Designing a minibinder against a DinB-like protein

A cysteine sits on an exposed helix face of this target, a DinB-like domain-containing protein from Planctomycetota, with a histidine and a glutamate close by. The binder has 86 residues. All structures here are computed, so every effect on binding is a prediction and not a measurement.

Target: MQASVTASRSKSRRPGDDELSLDYHRELVSRVPGQCVLQAMDDQLHWVCELAGSLSAEQIDKVHKPYTWTIRQVVEHCVDAERIGGDRMLRIAAGDQGNQPAWDENAYAAARFGLGNMRELISELGFCRQANTTLLRRINPRAWDNVGTVDGNRISVRGMAWVTAGHLLHHLEIIEQRCDVHVSRGPQMI

Starting binder: MRNSTFSFLVMRAIKGLRTPEELFEKVVRGYDPREFLRFMERYARALAKQGSPKARRDLRRLRRALRFFKRALRRWLRRRGGRGRR

Structure prediction before any mutation:
């Protein structure tokens, strides 16, 4: 009952300052509401559906100054970031001490030229997010505290999960601003 | 939890990101369709209780999907040789 909920919130709690080494990551994390990253990650998929359902085909393929990507390309990027974040979470949780590389997001985006159909991209994002939350729920609770190295920067599994949630939220907020739409920021209906 | 997975399926259908046909096919390939039907019914009750204009719009869409899902489930159960009248 209470003990089960408390234990879950304890491991998925907000990261301490020593779990992140970049101010950019701290800024992303600071925007994520709530005290449990697993709940935040689940809630964000609902926010994605609300946002995607509010956009027209014209908005999806428009480039809004001063940005250089279409909304479709931003969503493709979010899928990439979710996959890479999940791989980082897995490796750090496993105790892998190797330096995990950065990735050139512009090169990755350029290689695809908006090939994804938006409905399929949203589905893919959901699969990746749910694979990540499933992983996080089944790892050793102590593994949440494991620290690894990404592009020379130290980060815990917990830190990486919160950064991954912050990254998606960052892009959802920018899409809202670009498209002049607003979606409700609430928990799942049930 | 599995509720999050089911919620994501419902939300995509409600928001036009998946047709009722696509929803049914996805559910029967990966889940228990009777369990999902019960989830859709709970979701509909939650929307009805909320009552806002947005919730009422979403509820209309969900009820349409529910009607389709129930018909599709009856046909699917008949093909498997079950007793569809229980």
């Amino acid at each position: 009952m209470q003990a089960s909920v408390t234990a879950s919130r304890s491991k998925s709690r907000r990261p301490g300052d020593d779990e992140l080494s970049l101010d950019y990551h701290r800024e992303l994390v600071s925007r994520v509401p709530g005290q449990c990253v697993l709940q935040a990650m689940d809630d964000q998929l609902h926010w994605v559906c609300e946002l995607a359902g509010s956009l027209s085909a014209e908005q999806i393929d428009k480039v809004h100054k001063p940005y250089t990507w279409t909304i479709r390309q931003v969503v493709e990027h979010c899928v990439d970031a979710e996959r890479i974040g999940g791989d980082r979470m897995l490796r750090i949780a496993a105790g892998d001490q190797g330096n995990q590389p950065a990735w050139d997001e512009n090169a990755y985006a350029a290689a695809r030229f908006g090939l994804g159909n938006m409905r399929e991209l949203i589905s893919e994002l959901g699969f990746c997010r749910q694979a990540n939350t499933t992983l996080l729920r089944r790892i050793n609770p102590r593994a949440w505290d494991n620290v690894g190295t990404v592009d020379g920067n130290r980060i815990s599994v917990r830190g990486m999960a919160w950064v991954t949630a912050g990254h998606l939220l960052h892009h959802l907020e920018i899409i809202e601003q670009r498209c002049d739409v607003h979606v409700s920021r609430g928990p799942q209906m049930i | 939890m599995r509720n999050s997975t089911f919620s994501f399926l419902v939300m995509r259908a409600i928001k036009g990101l998946r047709t009722p046909e696509e929803l049914f096919e996805k559910v029967v390939r990966g889940y228990d369709p009777r369990e999902f039907l019960r989830f859709m019914e709970r979701y509909a009750r939650a929307l009805a209780k909320q009552g806002s204009p947005k919730a009422r719009r979403d509820l209309r869409r969900l009820r349409r999907a529910l009607r389709f899902f129930k018909r599709a489930l009856r046909r699917w159960l008949r093909r498997r040789g079950g007793r569809g009248r229980r």

At the start, the binder's first helix lies across the target's Cys49 and a neighboring helix, while its third helix meets the target's tail at Met189 and Ile190. Each candidate is compared with the working design, the best so far.

The p.Arg12Gln swap seems to help predicted binding. In the binder's first helix, arginine hydrogen-bonds to the target's Ser123, whereas glutamine only brushes that serine and Cys49. The contacts don't explain the gain, though shedding positive charge near the target's Arg119 may contribute. This becomes the working design.

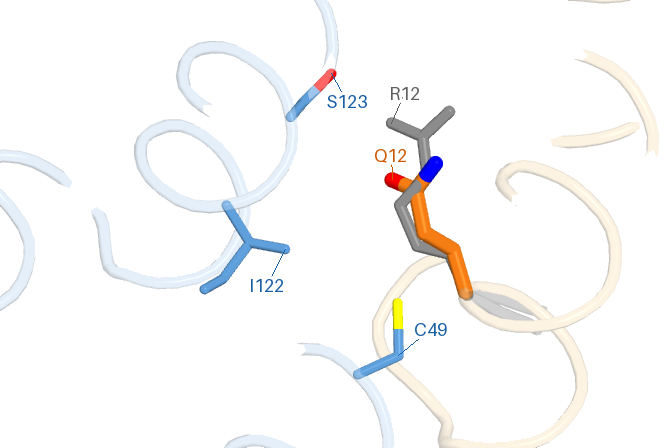
p.Arg12Gln by target Cys49, Ile122 and Ser123, with the old side chain gray, the new one orange and target residues blue. Dashes in these pictures mark polar contacts in a single prediction; the text counts only contacts that most of the models share.

Here's the takeaway for p.Tyr43His: predicted binding deteriorates. Both rings rest against the target's Met189 and Ile190, and binder Ser7 even gains a hydrogen bond to target His46. The smaller, more polar histidine probably covers the greasy tail less well, so tyrosine stays.

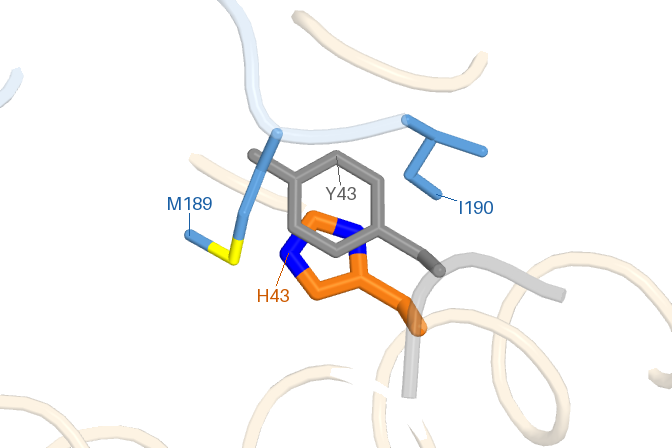
p.Tyr43His by target Met189 and Ile190.

If p.Met11Ser and p.Lys49Arg are applied together, binding is expected to stay flat. Methionine lies against the target's His46, Cys49 and Glu50; serine keeps the Cys49 contact and hydrogen-bonds to His46. Binder position 49 has no lasting contact either way. Elsewhere, binder Gln12 bonds to target Ser123 and binder Gln50 meets target Met189, but binder Ser4 loses its bond to target Asp42. Neither swap is kept.

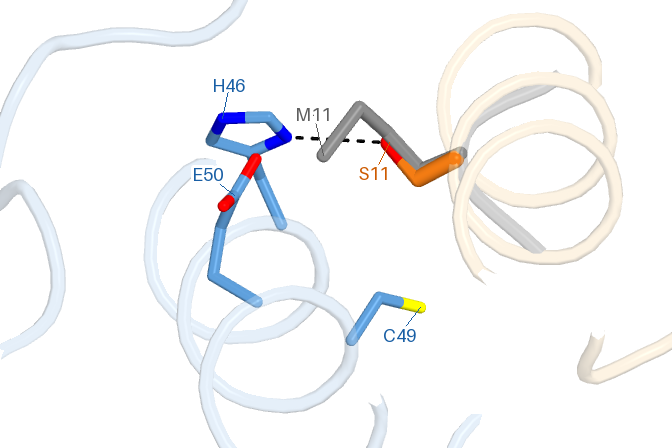
p.Met11Ser by target His46, Cys49 and Glu50.

p.Gly16Ile: no real change in predicted binding. This loop glycine only grazes the target's Arg119, while isoleucine reaches Cys49, Ala52, Arg119 and Ile122. However, binder Leu17 gives up target Cys49 and Ala52, and binder Arg18 loses its bond to target Ser123. Isoleucine apparently just takes its neighbor's place, and glycine stays.

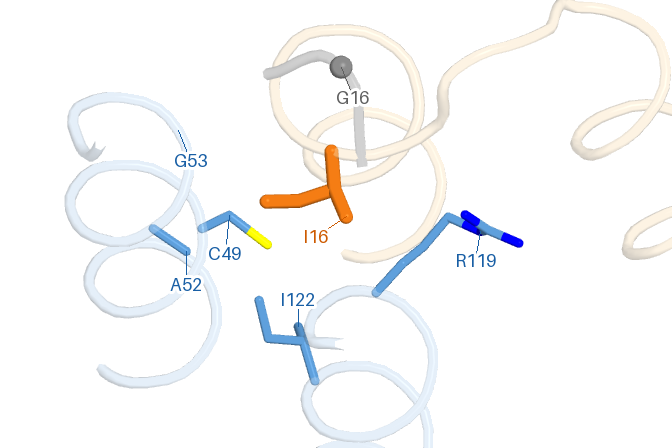
p.Gly16Ile by target Cys49, Ala52, Gly53, Arg119 and Ile122.

The p.Arg42Lys swap seems to do nothing much in the model. Both are long, positive side chains that lean on the target's Ile190 from the third helix, so the contact is likely interchangeable. Arginine remains.

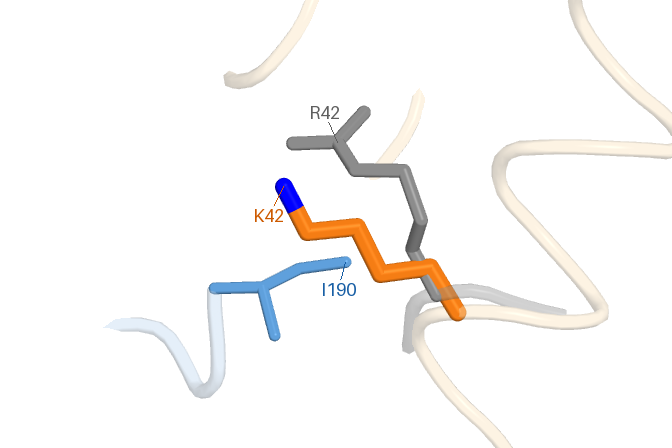
p.Arg42Lys by target Ile190.

For p.Met11Trp with p.Lys15Val, the takeaway is that predicted binding deteriorates sharply. Both original residues touch the target's Cys49, and the lysine forms a salt bridge with its Glu50. Afterward the binder cannot be placed reliably. Tryptophan may crowd the site, and valine is uncharged and a poor helix former, but the blame can't be divided. Both are dropped.

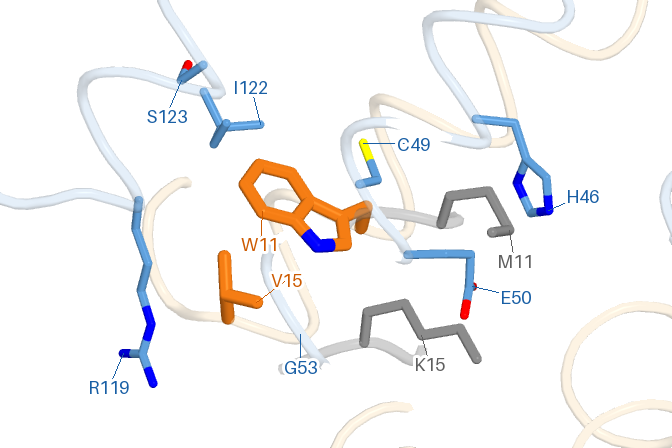
p.Met11Trp and p.Lys15Val by target His46, Cys49, Glu50, Gly53, Arg119, Ile122 and Ser123.

If p.Leu17Tyr is applied, predicted binding goes down steeply. This loop leucine nestles against the target's Cys49 and Ala52 while its backbone hydrogen-bonds to Arg119. With tyrosine there is no trustworthy arrangement to inspect, but a long, rigid ring plausibly doesn't fit. Leucine stays.

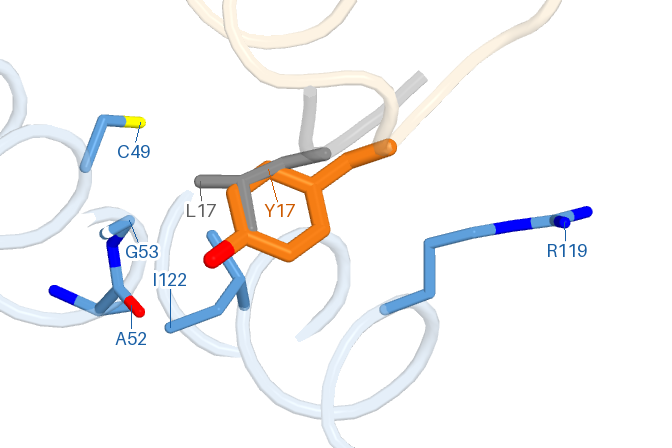
p.Leu17Tyr by target Cys49, Ala52, Gly53, Arg119 and Ile122.

p.Ser7Tyr: a much worse binder, by prediction. Serine sits against the target's His46, and tyrosine leaves the docking uncertain. The first helix likely runs too close to the target here for an aromatic ring, and the swap is discarded.

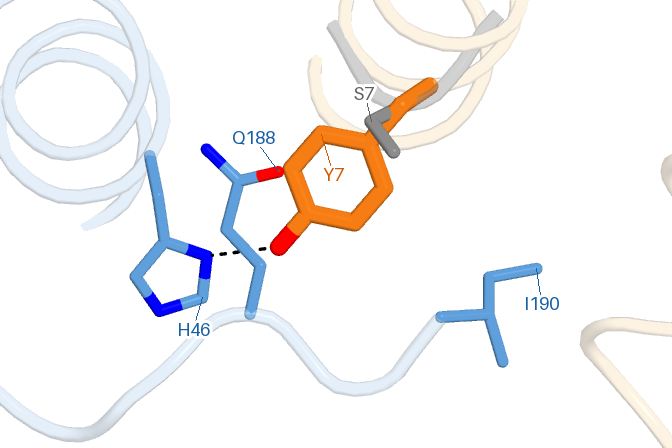
p.Ser7Tyr by target His46, Gln188 and Ile190.

The p.Met11Gln swap seems to hurt predicted binding badly. Methionine's contacts with target His46, Cys49 and Glu50 give way to an unreliable model of the complex. Polarity alone is an unlikely cause, since serine was tolerated in a pair. Perhaps a long side chain pushes its amide where it finds no partner. The working design is unchanged.

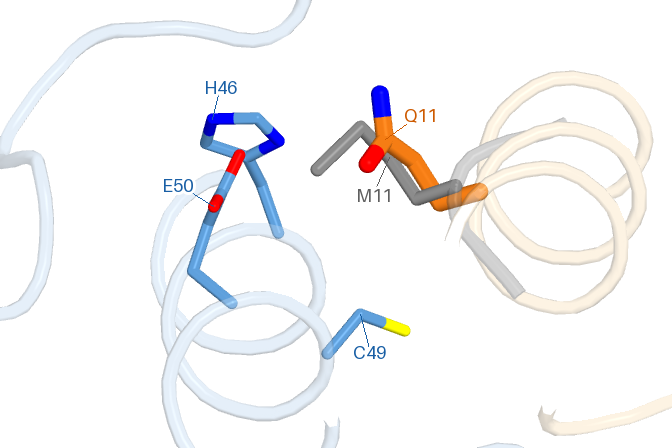
p.Met11Gln by target His46, Cys49 and Glu50.

Here's the takeaway for p.Met11Ser with p.Lys15His: predicted binding improves. Replacing methionine, serine hydrogen-bonds to the target's His46 and still touches Cys49. Histidine gives up lysine's salt bridge but lies against target Cys49 and Glu50. Binder Leu17 also reaches target Ile122, binder Asp58 no longer sits near the like-charged target Glu50, and binder Lys26 loses touch with target Phe127. Shorter side chains may let the helix seat better, though neither swap is tested alone. Both join the working design.

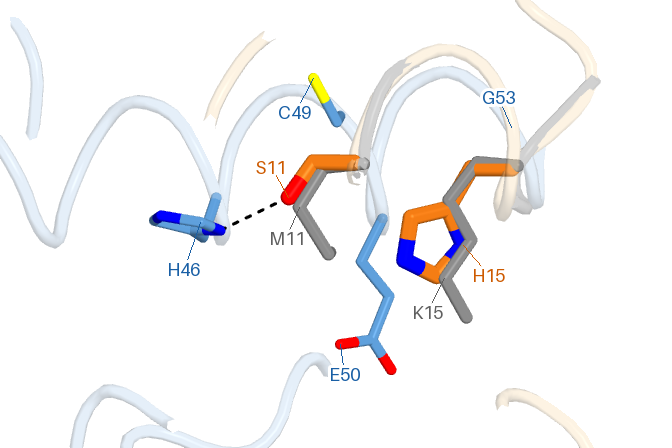
p.Met11Ser and p.Lys15His by target His46, Cys49, Glu50 and Gly53.

If p.Thr5Ala is applied, binding should stay flat in the model. Either residue only skims the target's Gln130 from the first helix, so there is probably little to gain or lose. Threonine stays.

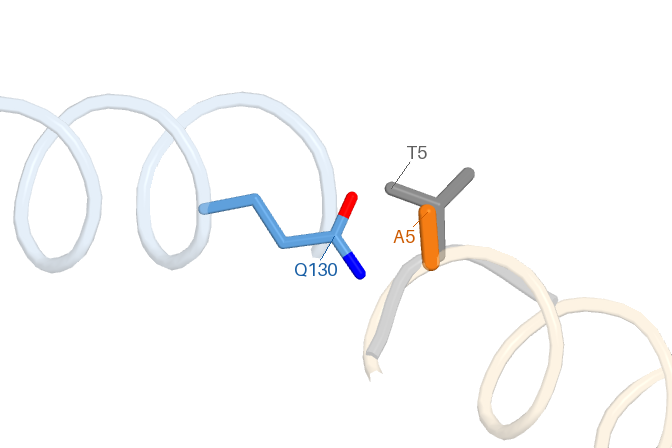
p.Thr5Ala by target Gln130.

p.Met1Leu: essentially no change in computed binding. The terminal methionine has no persistent partner, while leucine touches the target's Thr134. Binder Leu17 and Gln50 also pick up target Arg119 and Met189, respectively. These extra contacts bring no clear benefit, and the swap is left out.

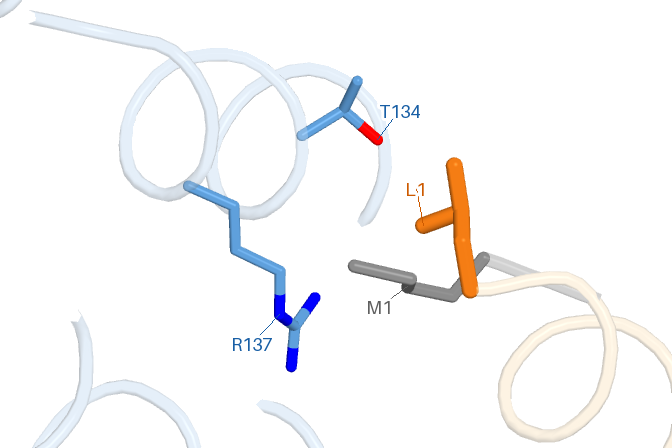
p.Met1Leu by target Thr134 and Arg137.

Together, p.Gln12Tyr and p.Arg42Trp seem to hurt predicted binding severely. The glutamine lightly touches target Cys49 and Ser123, and the arginine just reaches target Ile190. With two bulky rings in their place, the model finds no dependable fit. Either could be crowding the interface, and neither is kept.

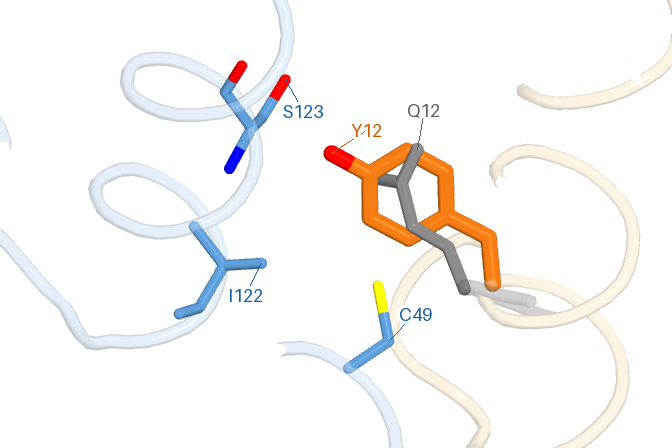
p.Gln12Tyr by target Cys49, Ile122 and Ser123.

The takeaway for p.Lys26Phe is that predicted binding improves. In the working design this second-helix lysine makes no consistent contact, whereas phenylalanine settles against the target's Phe127. Binder Phe8 now touches that ring too, and binder Gln12 hydrogen-bonds to target Ser123. A small aromatic cluster likely shields this hydrophobic spot from water. The swap is carried forward.

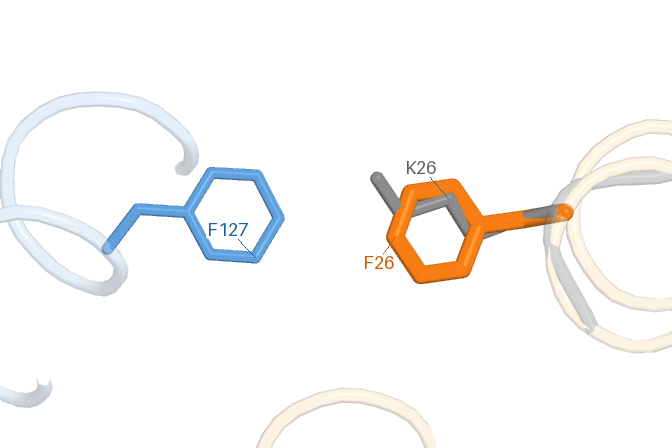
p.Lys26Phe by target Phe127.

If p.Phe8His is applied, binding is predicted to fall sharply. Phenylalanine spans two target helices, touching Leu45, Cys49, Ser123, Gly126 and Phe127. Histidine retains only Leu45, and binder Gln12 loses its bond to target Ser123. A smaller polar ring appears unable to fill this mostly nonpolar hollow, so phenylalanine stays.

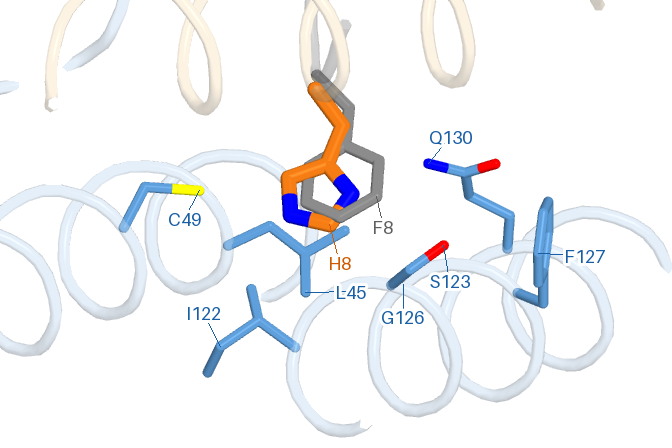
p.Phe8His by target Leu45, Cys49, Ile122, Ser123, Gly126, Phe127 and Gln130.

The best design overall carries p.Met11Ser, p.Arg12Gln, p.Lys15His and p.Lys26Phe. Its modeled interface is confident, and it is predicted to bind far better than the starting design.

Final binder: MRNSTFSFLVSQAIHGLRTPEELFEFVVRGYDPREFLRFMERYARALAKQGSPKARRDLRRLRRALRFFKRALRRWLRRRGGRGRR

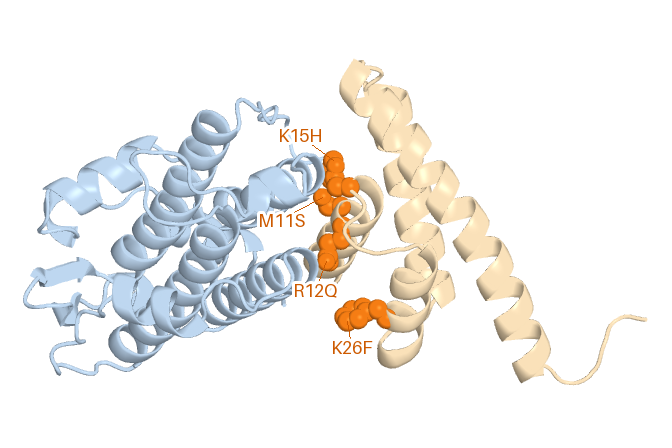
The final complex, with the target pale blue, the binder pale orange and side chains that differ from the start as orange spheres.

The predictions favor hydrophobic anchors of matching size: binder Phe8 between target Leu45 and Gly126, binder Leu17 against target Cys49, Ala52 and Ile122, binder Phe26 on target Phe127, and binder Tyr43 on the Met189 and Ile190 tail. Around these, they favor modest polar residues, with binder Ser7 and Ser11 bonding to target His46, binder Gln12 to target Ser123, and binder His15 covering target Cys49 and Glu50. Salt bridges from binder Glu22 to target Arg119 and binder Lys54 to target Glu50 persist, though no swap tests them.

They argue against histidine at binder positions 8 and 43, tyrosine at 7 and 17, and glutamine at 11. Large rings at 11, 12 and 42 are also suspect, although they appear only in paired swaps.